# Mutating a nanobody against a BrnT family toxin

The target is a bacterial BrnT family toxin: MATWDEAKRRRNIKDHGLDFAGCEAIWDNFTITREDIRHAYGEKRLVTFGILEGDAVVMVHTERRAGPHIISLRKAEKHEARYYFKVAKDYFK

The starting nanobody, numbered sequentially along its chain: QLQLVESGGGLVQAGGSMRLSCAASRNVRSYIVGWHRQAPGKQRELVAKIWVELINYADSVKGRFTISRDNTKNTVYLQMNSLKVEDTAVYYCAAWGVNSPEVYWGQGTQVTVSS

Folding the sequences together gives this model.
């Protein structure tokens, strides 16, 4: 079950137009998850590439006892979508 | 429940073109949507499929058929050009999730190519 800070959820809607509520649907499709080493402080951060409502998206989250804790959610940039579909293509054949 | 309704089939002369439509009862943008066909006495075969921006075709139709979608209408299309008599079949639209065992089928639309 996904969790989040409510203030971050509201900020994400304002900044990116995407709501954390319902983000668990990302795992109904092919996902690519890797460790985010860009920020070396604090708890381990993960970046998940996936599909949400037909759009390629990028979600930053951490692992928590109850499931993923969502930090941010945005639409993928063109190069990120290209990366996602290049990897996903092997599963689509 | 997802419902799919095919339309656009009919009779066409060899060498002609036809466009099939698959209207979905709700948003299918995250689904794989495929066109299948079944000629009399043959097994149903996948002709084309689309998932988000990825597209795949059966070898028998490459270069002649084009699958596309209009997300504002929840509709997937199959443009069929350079039709041959062997393209005669009932064409079915299907949708399935990447991680789901359930497949949703339409009722089919007949395409008949006459020489």
């Amino acid at each position: 079950m996904a969790t989040w800070d409510e203030a971050k959820r509201r900020r994400n809607i304002k900044d990116h137009g995407l709501d954390f509520a319902g983000c668990e649907a990302i795992w109904d499709n092919f996902t690519i998850t890797r460790e985010d080493i860009r920020h070396a402080y604090g708890e381990k951060r993960l970046v998940t590439f996936g599909i949400l409502e037909g759009d390629a998206v990028v979600m930053v989250h951490t692992e928590r006892r109850a499931g993923p804790h969502i930090i941010s959610l945005r639409k993928a940039e063109k190069h990120e979508a290209r990366y996602y579909f290049k990897v996903a293509k092997d599963y689509f054949k | 429940q997802l419902q799919l309704v095919e339309s656009g089939g009919g009779l066409v002369q060899a060498g002609g073109s036809m466009r099939l439509s698959c209207a979905a009862s709700r948003n299918v943008r995250s689904y794989i949507v495929g066109w299948h066909r079944q000629a009399p006495g043959k097994q149903r075969e996948l002709v084309a499929k689309i998932w988000v921006e990825l597209i795949n075709y059966a070898d028998s139709v490459k270069g002649r058929f084009t699958i596309s979608r209009d997300n504002t209408k929840n509709t997937v299309y199959l443009q069929m050009n350079s039709l041959k008599v062997e393209d005669t079949a009932v064409y079915y639209c299907a949708a399935w999730g990447v991680n789901s065992p359930e497949v949703y089928w339409g009722q089919g639309t007949q395409v008949t190519v006459s020489s």

Every structure and binding outcome here is a prediction from a modeled interface, and none has been measured.

## What does S30D do in CDR1?

This variant comes out behind the starting design, our first reference, in the prediction. The nanobody's S30 hydrogen-bonds to the backbone of target G54, whereas the aspartate variant has no reliable pose. Losing the hydroxyl and adding a negative charge near target E53 may both hurt.

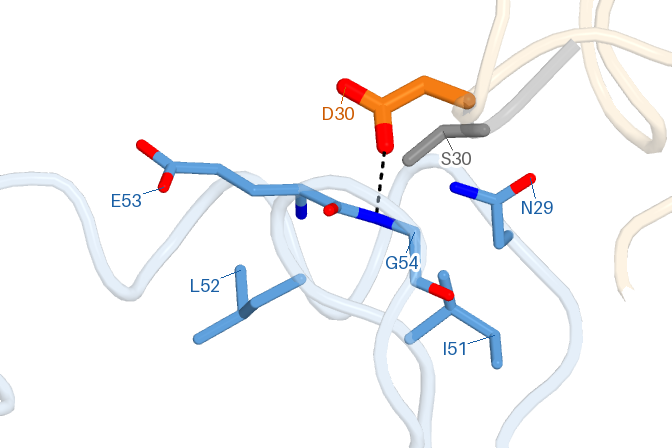
S30D, with the old side chain in gray, the new one in orange and target residues, including N29, E53 and G54, in blue. In every panel, a dashed line is a polar contact in that particular model; the discussion ignores those that don't recur across predictions.

## How does V52P fare in CDR2?

The prediction puts it behind the reference. The binder's V52 rests against target I51 and F85, a hydrophobic pairing. With proline the model cannot place the nanobody with confidence, perhaps because the ring constrains the loop and changes its fit.

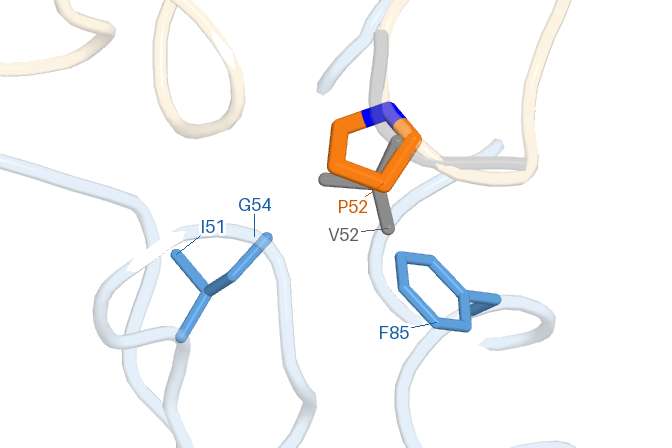
V52P beside target I51, G54 and F85.

## What happens with K49L?

K49L comes out behind in the prediction. In CDR2, K49 lies against target F92 and hydrogen-bonds to its backbone. Leucine's side chain cannot make that bond, a plausible cost, though the variant's pose is too uncertain to read.

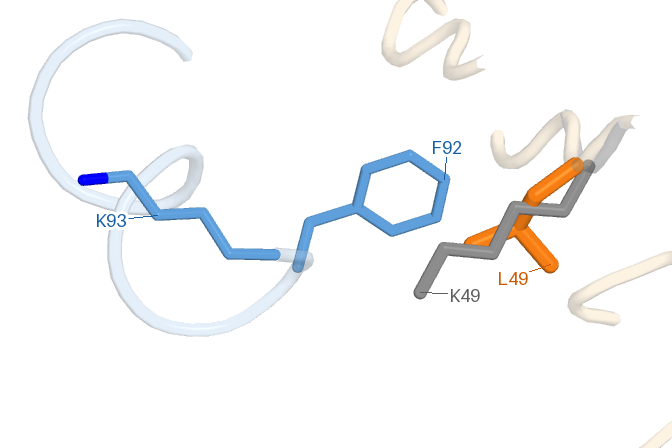
K49L laid onto the reference pose, near target F92 and K93.

## Where does E53P land?

It lands behind the reference in the prediction. The nanobody's own E53, in CDR2, leans on the ring of target F85. The proline variant has no dependable pose; removing a backbone NH and restricting the turn may unsettle this loop.

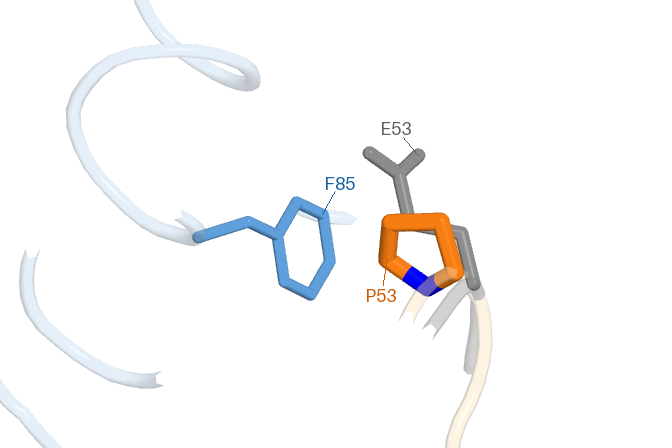
Binder E53P overlaid on the reference pose, beside target F85.

## What does N56D change?

This mutation comes out ahead in the prediction, and the variant becomes the reference. N56, in CDR2, only grazes target F92 and K93, and D56 grazes F92 alone. These contacts do not explain the gain, although a negative charge might be drawn toward target K93 from a distance.

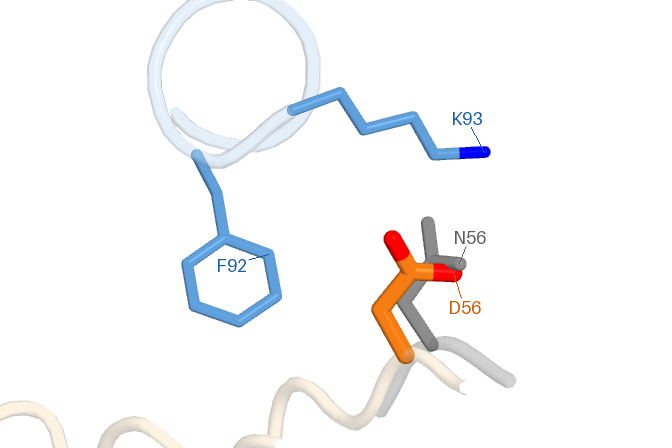
N56D near target F92 and K93.

## How does V52S compare?

V52S falls far behind in the prediction. A small polar side chain replaces the valine that meets target I51 and F85, and no trustworthy pose remains. Together with V52P, this suggests that the CDR2 position needs a hydrophobic side chain without proline's backbone constraints.

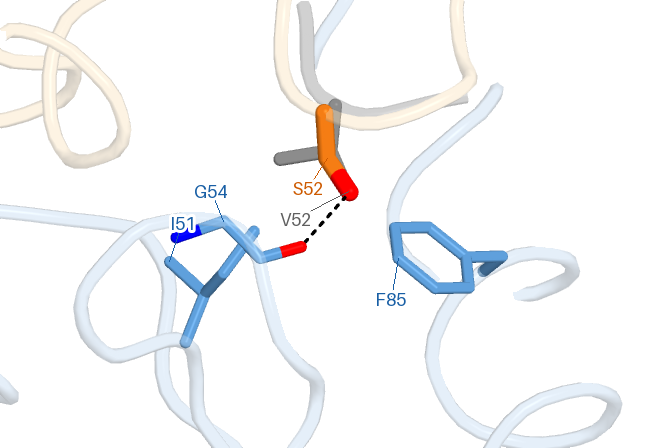
V52S with target I51, G54 and F85.

## What is the effect of I32R?

In the prediction, the variant comes out behind. I32 in CDR1 makes a nonpolar contact with target F92, while arginine leaves the binding mode uncertain. A long, charged side chain probably fits this aromatic surface less neatly than a compact hydrophobic one.

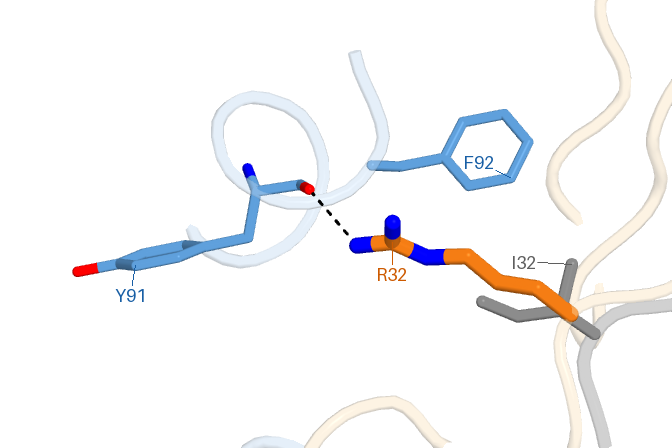
I32R next to target Y91 and F92.

## What does G97L do in CDR3?

G97L comes out far ahead in the prediction and joins N56D in the reference. Glycine has no consistent contact with the toxin, but leucine settles against target D28. Even a charged residue offers carbon atoms for a nonpolar neighbor to cover.

Contacts also appear in the other loops. The binder's S30 gains a backbone hydrogen bond to target N29, its L54 reaches target A88, and its D56 now rests on target F92. The leucine may therefore help seat the whole nanobody.

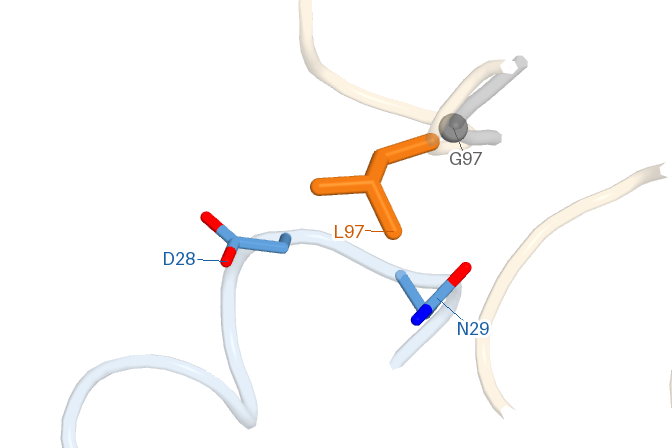
G97L alongside target D28 and N29.

## How does R29Y turn out?

It trails the reference in the prediction. R29 in CDR1 holds target E53 through a salt bridge, a hydrogen bond to its backbone and close packing. Tyrosine keeps only the packing, which suggests that arginine's charge and hydrogen bonding matter here.

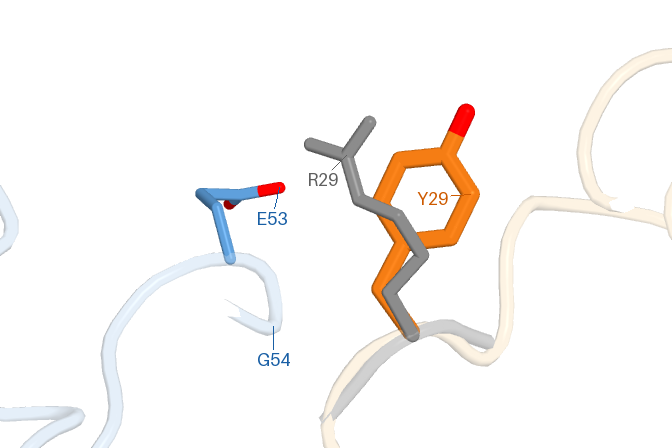
Binder R29Y facing target E53 and G54.

## What about N27P?

The prediction has it about level with the reference, so N27 stays. This CDR1 residue hydrogen-bonds to target E53 in the starting design, but only brushes it in the current reference. Proline makes no lasting contact, and there seems to be little to lose.

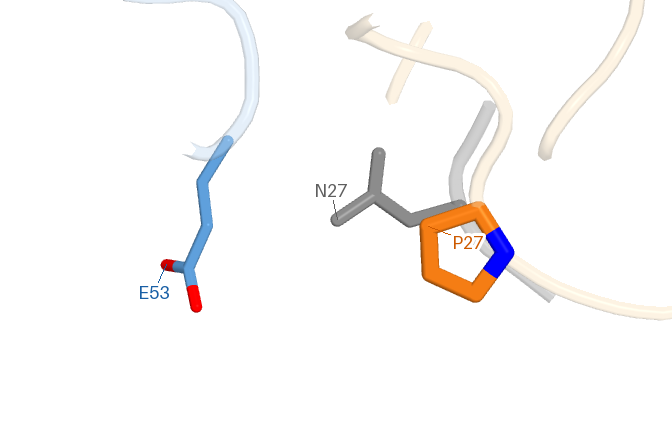
Binder N27P near target E53.

## Where does S30I stand?

This variant comes out far behind in the prediction. In the reference, CDR1's S30 hydrogen-bonds to the backbone of target E53 and G54. Isoleucine keeps the main-chain bond to target N29 and touches target E53, but gives up serine's bonds to that loop.

Elsewhere, binder W51 loses contact with target I51, and binder V98 loses a backbone-to-backbone hydrogen bond with target D28. Taken with S30D, this points to a site suited to a small, neutral hydrogen-bond donor.

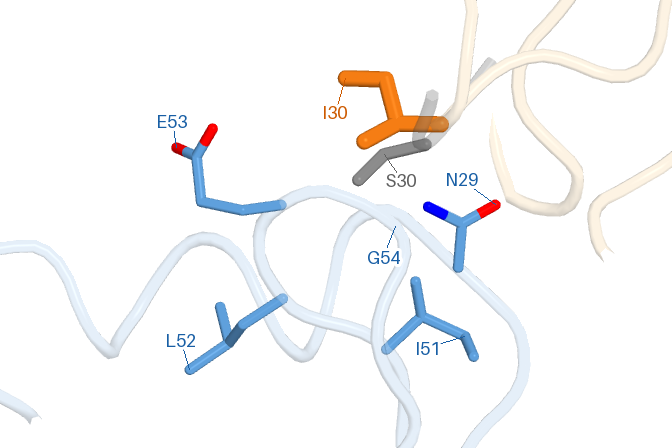
S30I among target N29, I51, L52, E53 and G54.

## What comes of E53L?

Leucine comes out behind in the prediction. Both the old and new CDR2 side chains lie against target F85, so the contacts do not account for the difference. Facing an aromatic ring does not guarantee that a more hydrophobic residue will help.

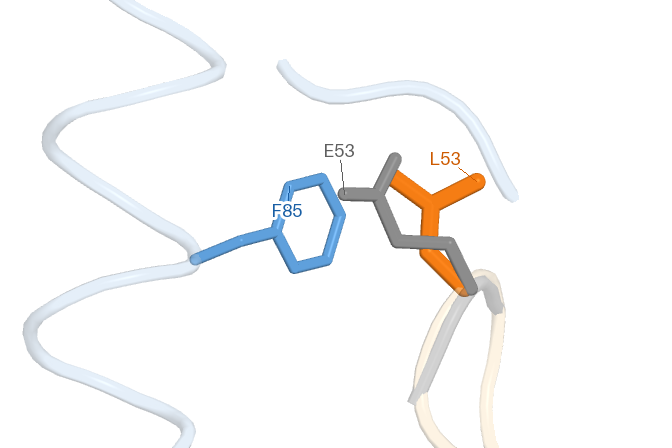
Binder E53L beside target F85.

## How does L97V fare?

The prediction places it far behind the reference. Valine still touches target D28, as leucine does, leaving the size of the drop unexplained by contacts. Since leucine also outdoes glycine at this CDR3 position, its longer reach may matter, and valine's branching next to the backbone could strain the loop.

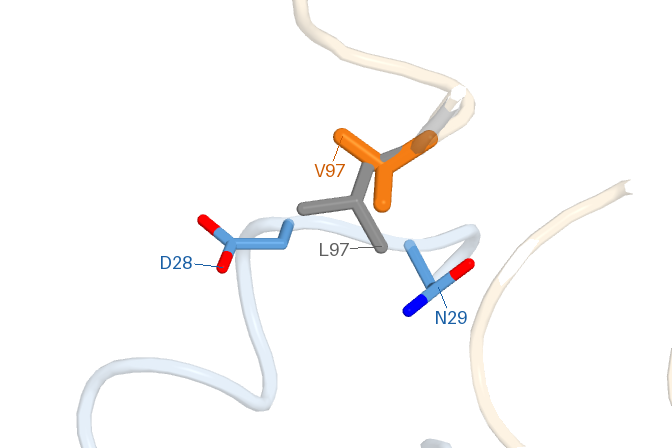
L97V with target D28 and N29.

## What does K49Y do?

K49Y ends up behind in the prediction. Tyrosine only skims target F92, without lysine's close packing or its bond to the backbone.

The surrounding contacts shift as well. Binder W51 picks up target F30 and F85, and binder V98 picks up target F92. However, the binder's I32 and L54 both lose F92, and L54 also loses target A88. As with K49L, the likely lesson is that lysine helps anchor this end of the target's helix.

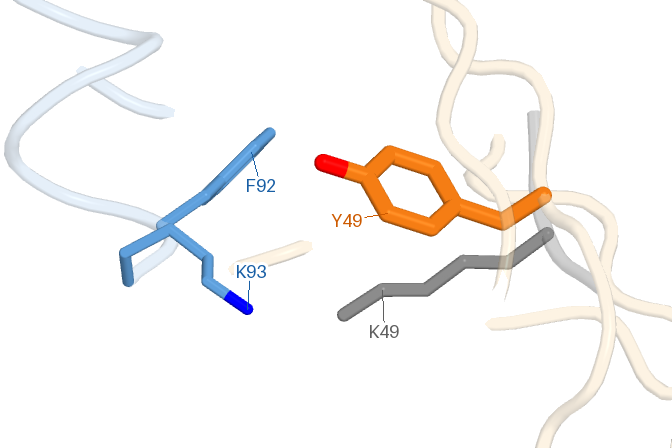
K49Y close to target F92 and K93.

## How does E53I compare?

It comes out roughly even in the prediction, and the reference keeps its glutamate. Isoleucine meets target F85, just as glutamate and leucine do from this CDR2 position. The charge appears dispensable, but the contacts do not reveal why isoleucine is tolerated better than leucine.

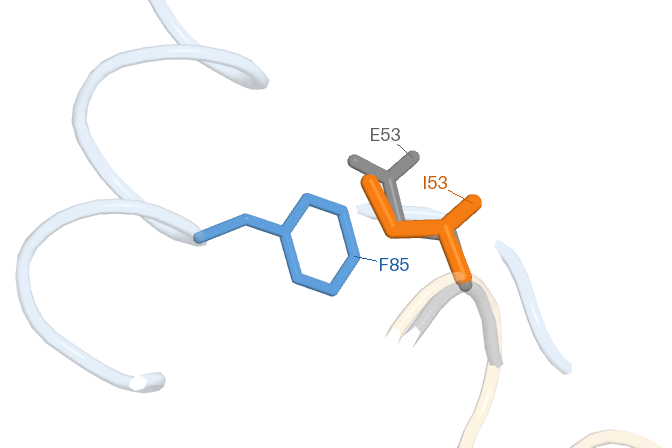
Binder E53I next to target F85.

## What happens with S100R?

S100R comes out ahead in the prediction and is kept. S100 in CDR3 has no persistent contact with the toxin, while the longer arginine reaches target D28 and lies against it. Their opposite charges may help, although the model shows no salt bridge.

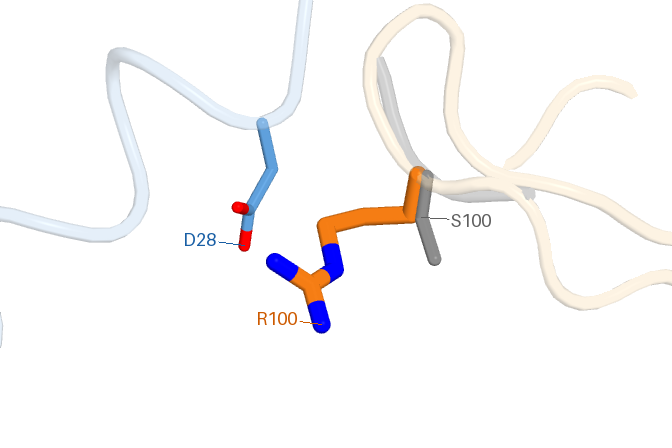
S100R beside target D28.

## The design with N56D, G97L and S100R

The best design overall carries these three mutations. It comes out far ahead of the start in the prediction, with a confidently modeled interface.

Its sequence is: QLQLVESGGGLVQAGGSMRLSCAASRNVRSYIVGWHRQAPGKQRELVAKIWVELIDYADSVKGRFTISRDNTKNTVYLQMNSLKVEDTAVYYCAAWLVNRPEVYWGQGTQVTVSS

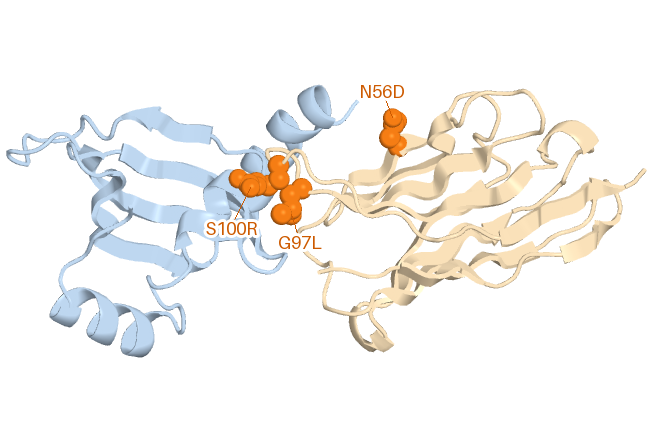
The whole complex, with the target in pale blue, the nanobody in pale orange and the side chains from N56D, G97L and S100R as orange spheres.

## What does this toxin want from a binder?

At the target's E53–G54 loop, the predictions favor polar partners in CDR1: arginine at 29 for a salt bridge, and serine at 30 for hydrogen bonds to the backbone.

Across target I51 and the helix bearing Y84, F85, A88 and F92, they favor hydrophobic cover from the binder's I32, W51, V52 and L54. The case for W51 and L54 rests on modeled contacts alone, since neither is mutated. Lysine at binder position 49 adds a bond to the F92 backbone, and aspartate is preferred to asparagine at 56.

Around target D28, the predictions favor CDR3 side chains with reach: leucine at 97 and arginine at 100. Between them, the binder's V98 and N99 hydrogen-bond to the target's backbone.

The predicted changes to avoid in the binder are removing side-chain hydrogen bonds at 29, 30 or 49, putting arginine at 32 or serine at 52, placing proline at 52 or 53, and shortening L97. Position 27 tolerates proline, and position 53 accepts isoleucine but does worse with leucine.